# Designing a nanobody against a RelE/StbE toxin

The target is a bacterial type II toxin-antitoxin mRNA interferase toxin of the RelE/StbE family.

Target sequence: MEIKFTNKAQKQYANLPHTIQKKVDKQIVFLLQDHRHPSLNAKKYSTATGDLWQARIDKSYRLYFFIENPHYIVVSVINHPK

Starting nanobody, numbered sequentially along the chain: QVQLQESGGGLVQAGGSLRLSCAASGRTSSINSMGWFRQAPGKEREFVATIRLLGGFTYYTDSVKGRFTISRDNAKNTVYLQMNSLKPDDTAVYYCAATTTNYWGATRASSYDYWGQGTQVTVSS

Co-folded model of the target and the binder:
Amino acid sequence: MEIKFTNKAQKQYANLPHTIQKKVDKQIVFLLQDHRHPSLNAKKYSTATGDLWQARIDKSYRLYFFIENPHYIVVSVINHPK
Amino acid sequence: QVQLQESGGGLVQAGGSLRLSCAASGRTSSINSMGWFRQAPGKEREFVATIRLLGGFTYYTDSVKGRFTISRDNAKNTVYLQMNSLKPDDTAVYYCAATTTNYWGATRASSYDYWGQGTQVTVSS
Repeated sequence: MEIKFTNKAQKQYANLPHTIQKKVDKQIVFLLQDHRHPSLNAKKYSTATGDLWQARIDKSYRLYFFIENPHYIVVSVINHPK
Repeated sequence: QVQLQESGGGLVQAGGSLRLSCAASGRTSSINSMGWFRQAPGKEREFVATIRLLGGFTYYTDSVKGRFTISRDNAKNTVYLQMNSLKPDDTAVYYCAATTTNYWGATRASSYDYWGQGTQVTVSS
């Protein structure tokens, strides 16, 4: 499996604080191994057009992706509203 | 459009070290990631390591983790593979590769657009 970022997700990542970027990088390594890796705390939300996955970055930030073999398509990296 | 030139290969005893270099030239501003692959006689070309040029995200195949380090010198359009604790099983032709696609951890040879000619690494026991 390989990972692509959408243009929107790449811009969101670039605007993150450096410390959050490093946490995202760590989670990307786990995602490359397995989207069900326990460190991701991944959740699936089924939709009419496909499954949206959410992975945890930390207490505040989340990463959202679709699975489109052979790729994970990261569509958003944002602060999770509480 | 992009040319890649590897250097630093050679013969080394097991447990030794080598540092490979790959210099990129041409339209280098379009390159997103660079990586190293290797091919031993009679085997398929295999992924070794990759680095994103912007931000420096790195990813390694399991058999080289903790022994090999990929790095980049942004000013020189050059990537390096520092190979420590070399084993006879590391003997192969090492190829530099580059992609213009925004991959994170591109591990498939088909994901890379440009290739060097390769450099031989031989590890004697």

All structures and binding changes here are computed predictions, not measurements.

## Trial 1

The substitutions L54I/G56M/T58K/T99S replace three CDR2 residues and one in CDR3, none in steady contact with the target. Computed binding goes up, and this becomes the best design so far.

M56 rests against target K22, and I54 grazes target Q10. Binder N102 gains a backbone hydrogen bond with F5 in the target's strand, although a few contacts fade elsewhere. The strand pairing may matter as much as the methionine, but no substitution can be credited alone.

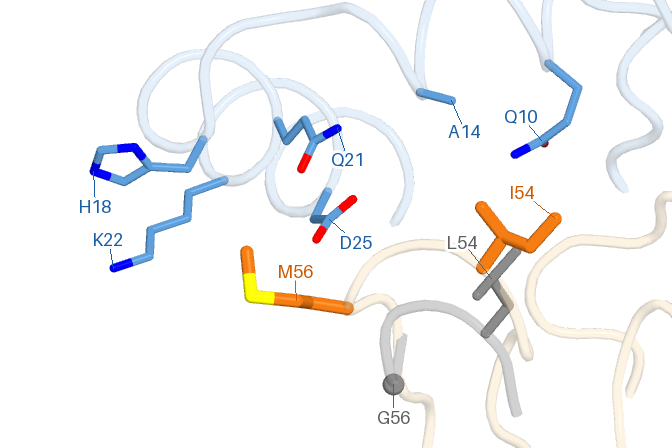
G56M and L54I near target Q10, A14 and K22, with old side chains gray, new ones orange and target residues blue. Throughout, dashed lines are the polar contacts of just the one model drawn; the text follows the consensus of the predictions, so the two can differ.

## Trial 2

I54K/F57L alters CDR2, where I54 brushes target Q10 and F57 covers helix residues D25, I28 and V29. The pair is predicted to diminish binding greatly.

K54 finds no steady partner, and L57 no longer reaches V29. The binder's N102 backbone pairing and R52 hydrogen bond to target Q10 also disappear. Leucine may be too small to span this helical face.

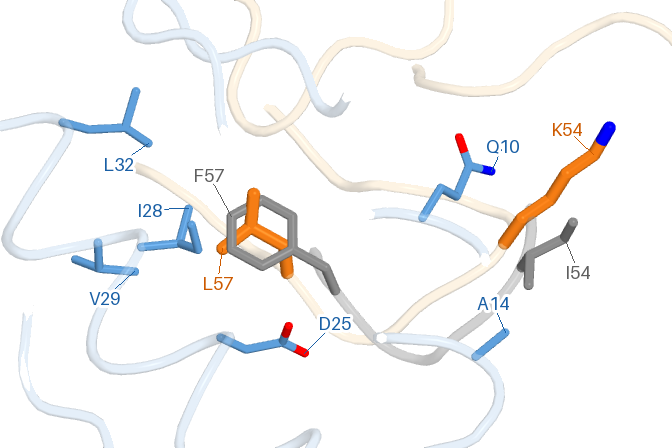
F57L and I54K with target Q10, D25, I28 and V29.

## Trial 3

T101V/R108L removes polar groups from CDR3, where T101 lies against target K4 and R108 against target E2. The calculation strongly disfavors it.

V101 hardly reaches K4, and binder N102 loses its hydrogen bond to target N7. L108 still meets E2, even through its backbone, but presumably suits a carboxylate less well than arginine does.

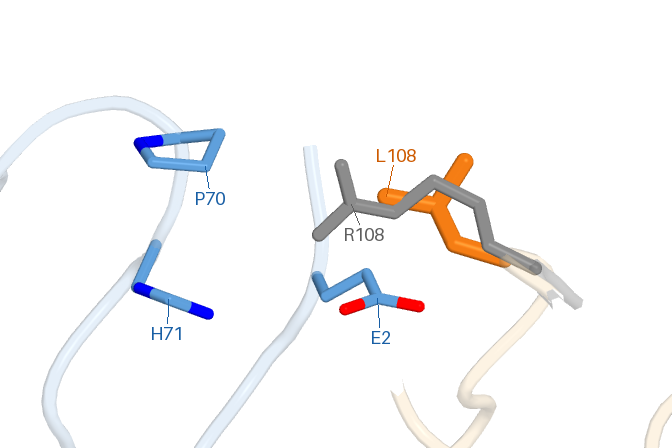
R108L beside target E2, P70 and H71.

## Trial 4

R52K/F57V/T101I/S111R changes both loops. R52 and S111 hydrogen-bond to target Q10 and E2 respectively, F57 covers the helix, and T101 meets target K4. Computed binding falls sharply.

The variant has no reliable placement, so its contacts cannot be read. Disturbing several anchors together may be the cause.

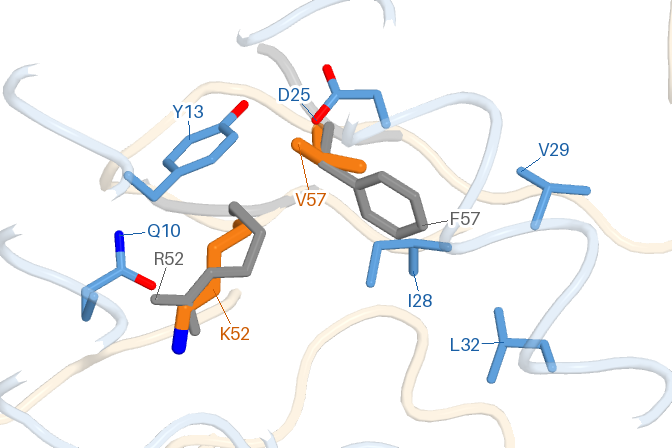
F57V and R52K laid onto the earlier design's pose, near target Q10, D25, I28 and V29.

## Trial 5

In R52Y/A106N, the outgoing arginine hydrogen-bonds to target Q10, while the alanine only skims target E2. The change is predicted to be highly deleterious.

Y52 still bonds to Q10, and N106 remains marginal. Binder W104 loses its own bond to Q10 and T101 leaves target K4, but these shifts hardly explain so large a drop.

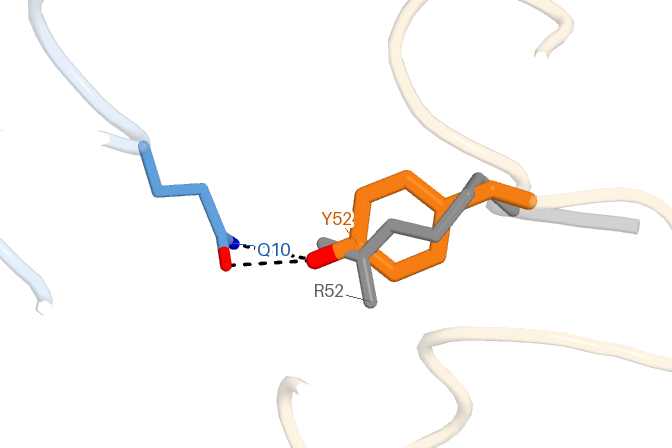
R52Y beside target Q10.

## Trial 6

M56G/W104Y/R108S/S111D replaces M56, which meets target K22, and R108 and S111, which meet target E2. It also replaces W104, which pairs its backbone with target I3, nestles among I3, F5, Y13 and I28, and hydrogen-bonds to Q10. Computed binding drops steeply.

No trustworthy pose emerges. Tyrosine may underfill the tryptophan's site, and aspartate could repel E2.

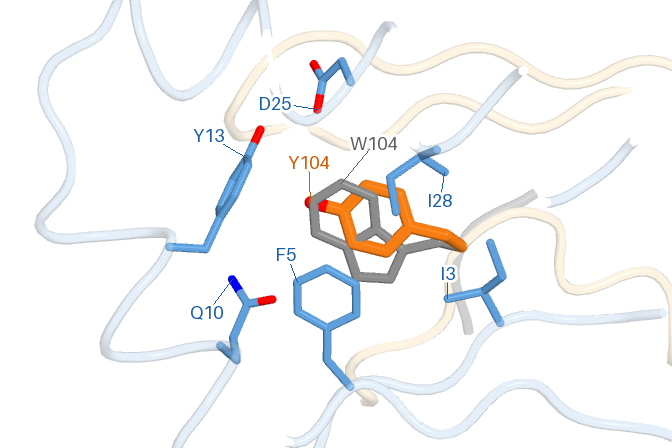
W104Y among target I3, F5, Q10, Y13 and I28.

## Trial 7

R52N/L53F/I54L/W104V replaces R52 and W104, both bonded to target Q10, along with the lightly engaged I54 and the noncontacting L53. This set is heavily disfavored by the calculation.

The binder's position is again uncertain. Valine would leave much of the tryptophan's hydrophobic site empty, and asparagine may be too short to reach Q10.

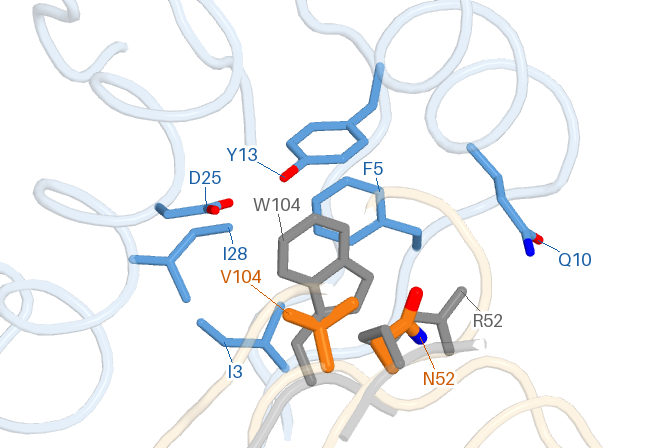
W104V and R52N with target I3, F5, Q10 and Y13.

## Trial 8

M56N/Y103W/R108K/S111W changes the residues touching target K22 (M56), K4 (Y103) and E2 (R108 and S111). It is predicted to diminish binding.

W103 spreads over target E2, I3, K4 and H71, W111 leans on H71, and K108 forms a salt bridge with E2. These additions may not repay the lost K22 contact and the lost hydrogen bond from position 111.

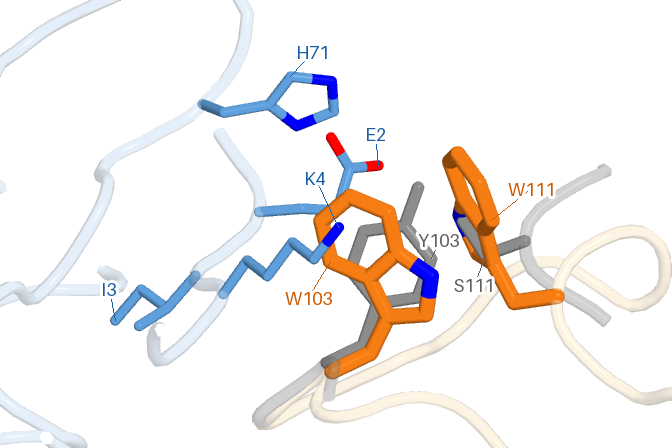
Y103W and S111W near target E2, I3, K4 and H71.

## Trial 9

G55K/T101V/Y103L/G105S replaces two glycines, which graze target Y13 and L32 respectively, and two residues lying against target K4. Computed binding goes down.

L103 keeps the K4 contact, while S105 meets target L32 and pairs its backbone with I3. However, binder N102 loses its hold on target F5 and N7, suggesting that CDR3 gains at one end of the strand at the other end's expense.

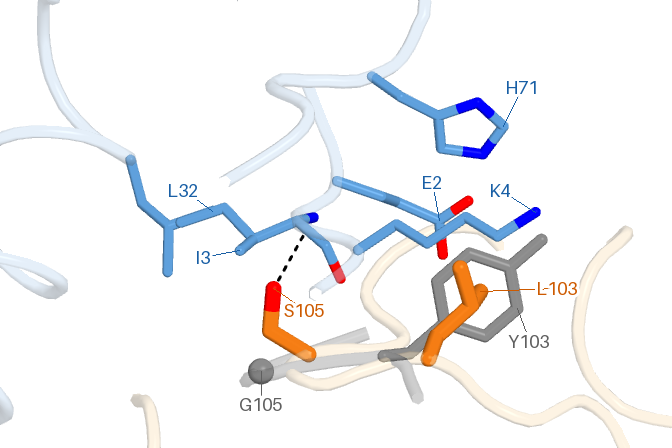
Y103L and G105S near target I3, K4 and L32.

## Trial 10

A109P/S111H alters CDR3, where A109 has no steady target contact and S111 hydrogen-bonds to target E2. The pair is predicted to boost binding and joins the best design so far.

H111 keeps the hydrogen bond and also lies against E2. Binder I54 now meets target A14, and the F57 backbone bonds to target D25. P109 makes no steady contact, but may stiffen the loop.

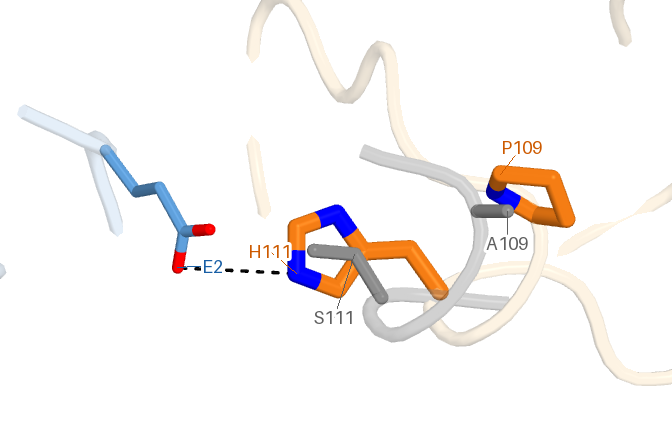
S111H and A109P near target E2.

## Trial 11

G105Y/R108E replaces a glycine skimming target L32 and an arginine that now forms a salt bridge with target E2. Predicted binding declines sharply.

Y105 reaches L32, but binder Y59 loses that contact, and E108 has no steady partner. Repulsion between the two glutamates is a likely contributor.

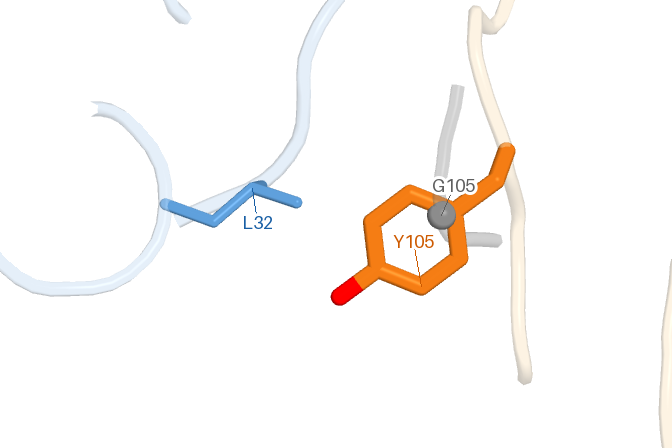
G105Y beside target L32.

## Trial 12

G55Y/W104I changes G55, at the fringe of target Y13 and Q21, and W104, lodged between the target's strand and helices. The calculation disfavors it by a wide margin.

No dependable complex is predicted. Isoleucine offers neither the indole's breadth nor its hydrogen-bond donor, and tyrosine may crowd position 55.

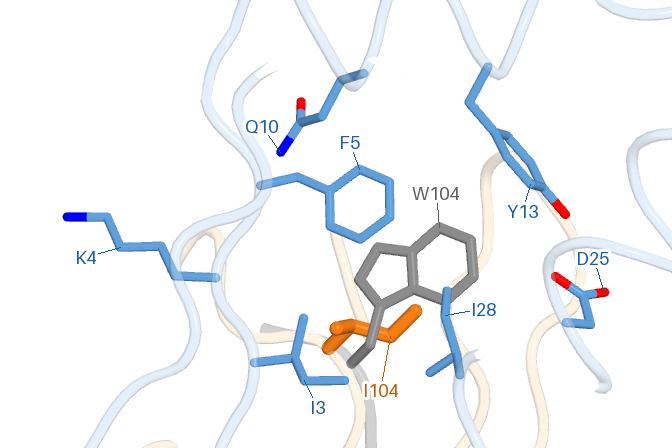
W104I among target I3, F5, Q10, Y13 and I28.

## Trial 13

I54V/F57S shrinks the side chains touching target A14 and the D25, I28 and V29 patch. It is predicted to be strongly deleterious.

V54 keeps A14 and adds target Y13, whereas S57 only brushes Y13 and D25. Uncovering the hydrophobic I28 and V29 is the likelier problem.

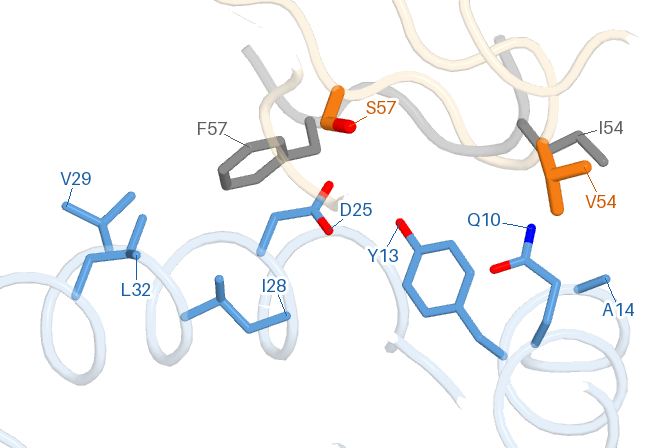
F57S and I54V with target Y13, A14, D25, I28 and V29.

## Trial 14

I54Y/G55H/M56R/N102V enlarges three CDR2 residues: I54 against target A14, and G55 and M56, now both skimming target Y13. It also replaces N102, which bonds to the target's F5 backbone and to N7. Computed binding plunges.

The pose is too uncertain to interpret. CDR2 may be overcrowded, and valine cannot make asparagine's side-chain hydrogen bonds.

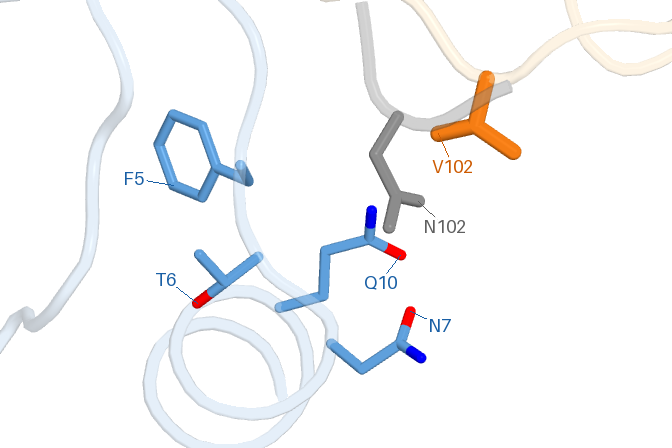
N102V near target F5, T6, N7 and Q10.

## Trial 15

M56Y/K58F puts aromatics in place of M56, which grazes target Y13 and D25, and K58, which has no steady partner. The pair is predicted to be neutral and is not carried forward.

Y56 lies along target H18, Q21 and K22 and hydrogen-bonds to H18 and D25, while F58 stays unengaged. The contacts do not explain the lack of gain.

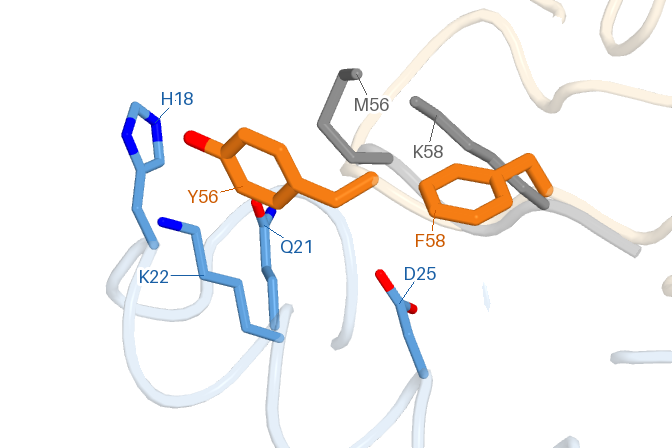
M56Y and K58F with target H18, Q21, K22 and D25.

## Trial 16

I54R/N102S replaces the isoleucine against target A14 and the asparagine holding target F5 and N7. It is predicted to diminish binding substantially.

Both new residues make only glancing contact, and binder R52 and W104 lose their bonds to target Q10. Serine may be too short to sustain this polar network.

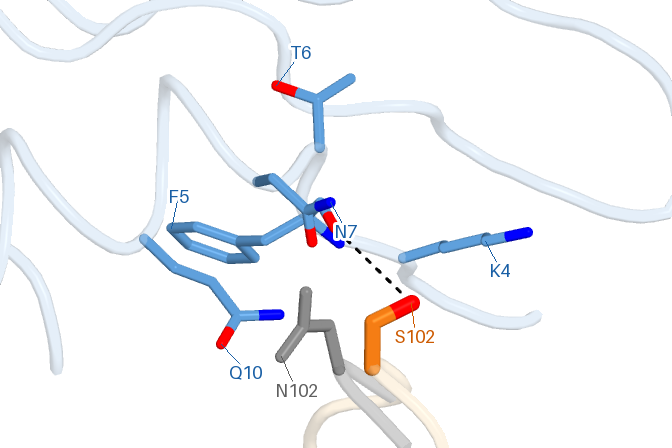
N102S near target K4, F5, N7 and Q10.

## Trial 17

T101N/D113A changes two CDR3 residues that currently have no steady target contact. The pair is predicted to be beneficial and is kept.

Neither new residue engages the target, and binder W104 loses some packing against target I3. The contacts leave the gain unexplained, though a change in loop conformation is possible.

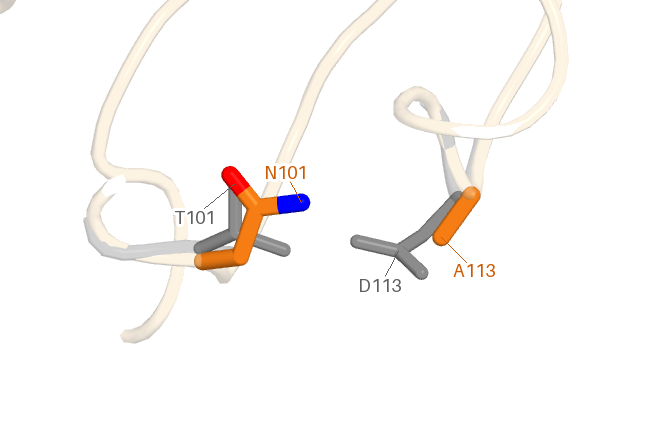
T101N and D113A, with no target residue close enough to draw.

## What the predictions favor

The best design carries L54I/G56M/T58K/T99S/T101N/A109P/S111H/D113A. Its computed binding is far better than the starting nanobody's, with a confidently modelled interface.

Final sequence: QVQLQESGGGLVQAGGSLRLSCAASGRTSSINSMGWFRQAPGKEREFVATIRLIGMFKYYTDSVKGRFTISRDNAKNTVYLQMNSLKPDDTAVYYCAASTNNYWGATRPSHYAYWGQGTQVTVSS

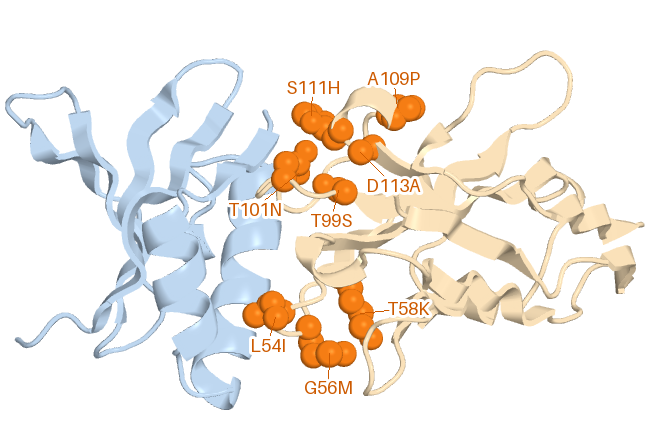
The final complex, with the target pale blue, the binder pale orange and side chains that differ from the start as orange spheres.

Because every trial combines substitutions, preferences at single positions are inferences. The predictions favor a CDR3 that pairs with the target's strand: N102 bonds to target F5 and N7, while W104 pairs with I3, fills the space among F5, Y13 and I28, and bonds to Q10. Binder Y103 covers target E2, K4 and H71. Target E2 appears to want a positive charge at binder position 108 and a hydrogen-bonding side chain, such as histidine, at 111.

In CDR2, the predictions favor R52 for target Q10, a moderate aliphatic residue such as I54 for A14, and the aromatics F57 for I28 and V29 and Y59 for L32. Positions 56 and 58 appear more tolerant. The calculation argues against shrinking W104 or F57, replacing N102 or R52, and placing acidic residues near target E2, and extra contacts elsewhere do not seem to make up for a lost anchor.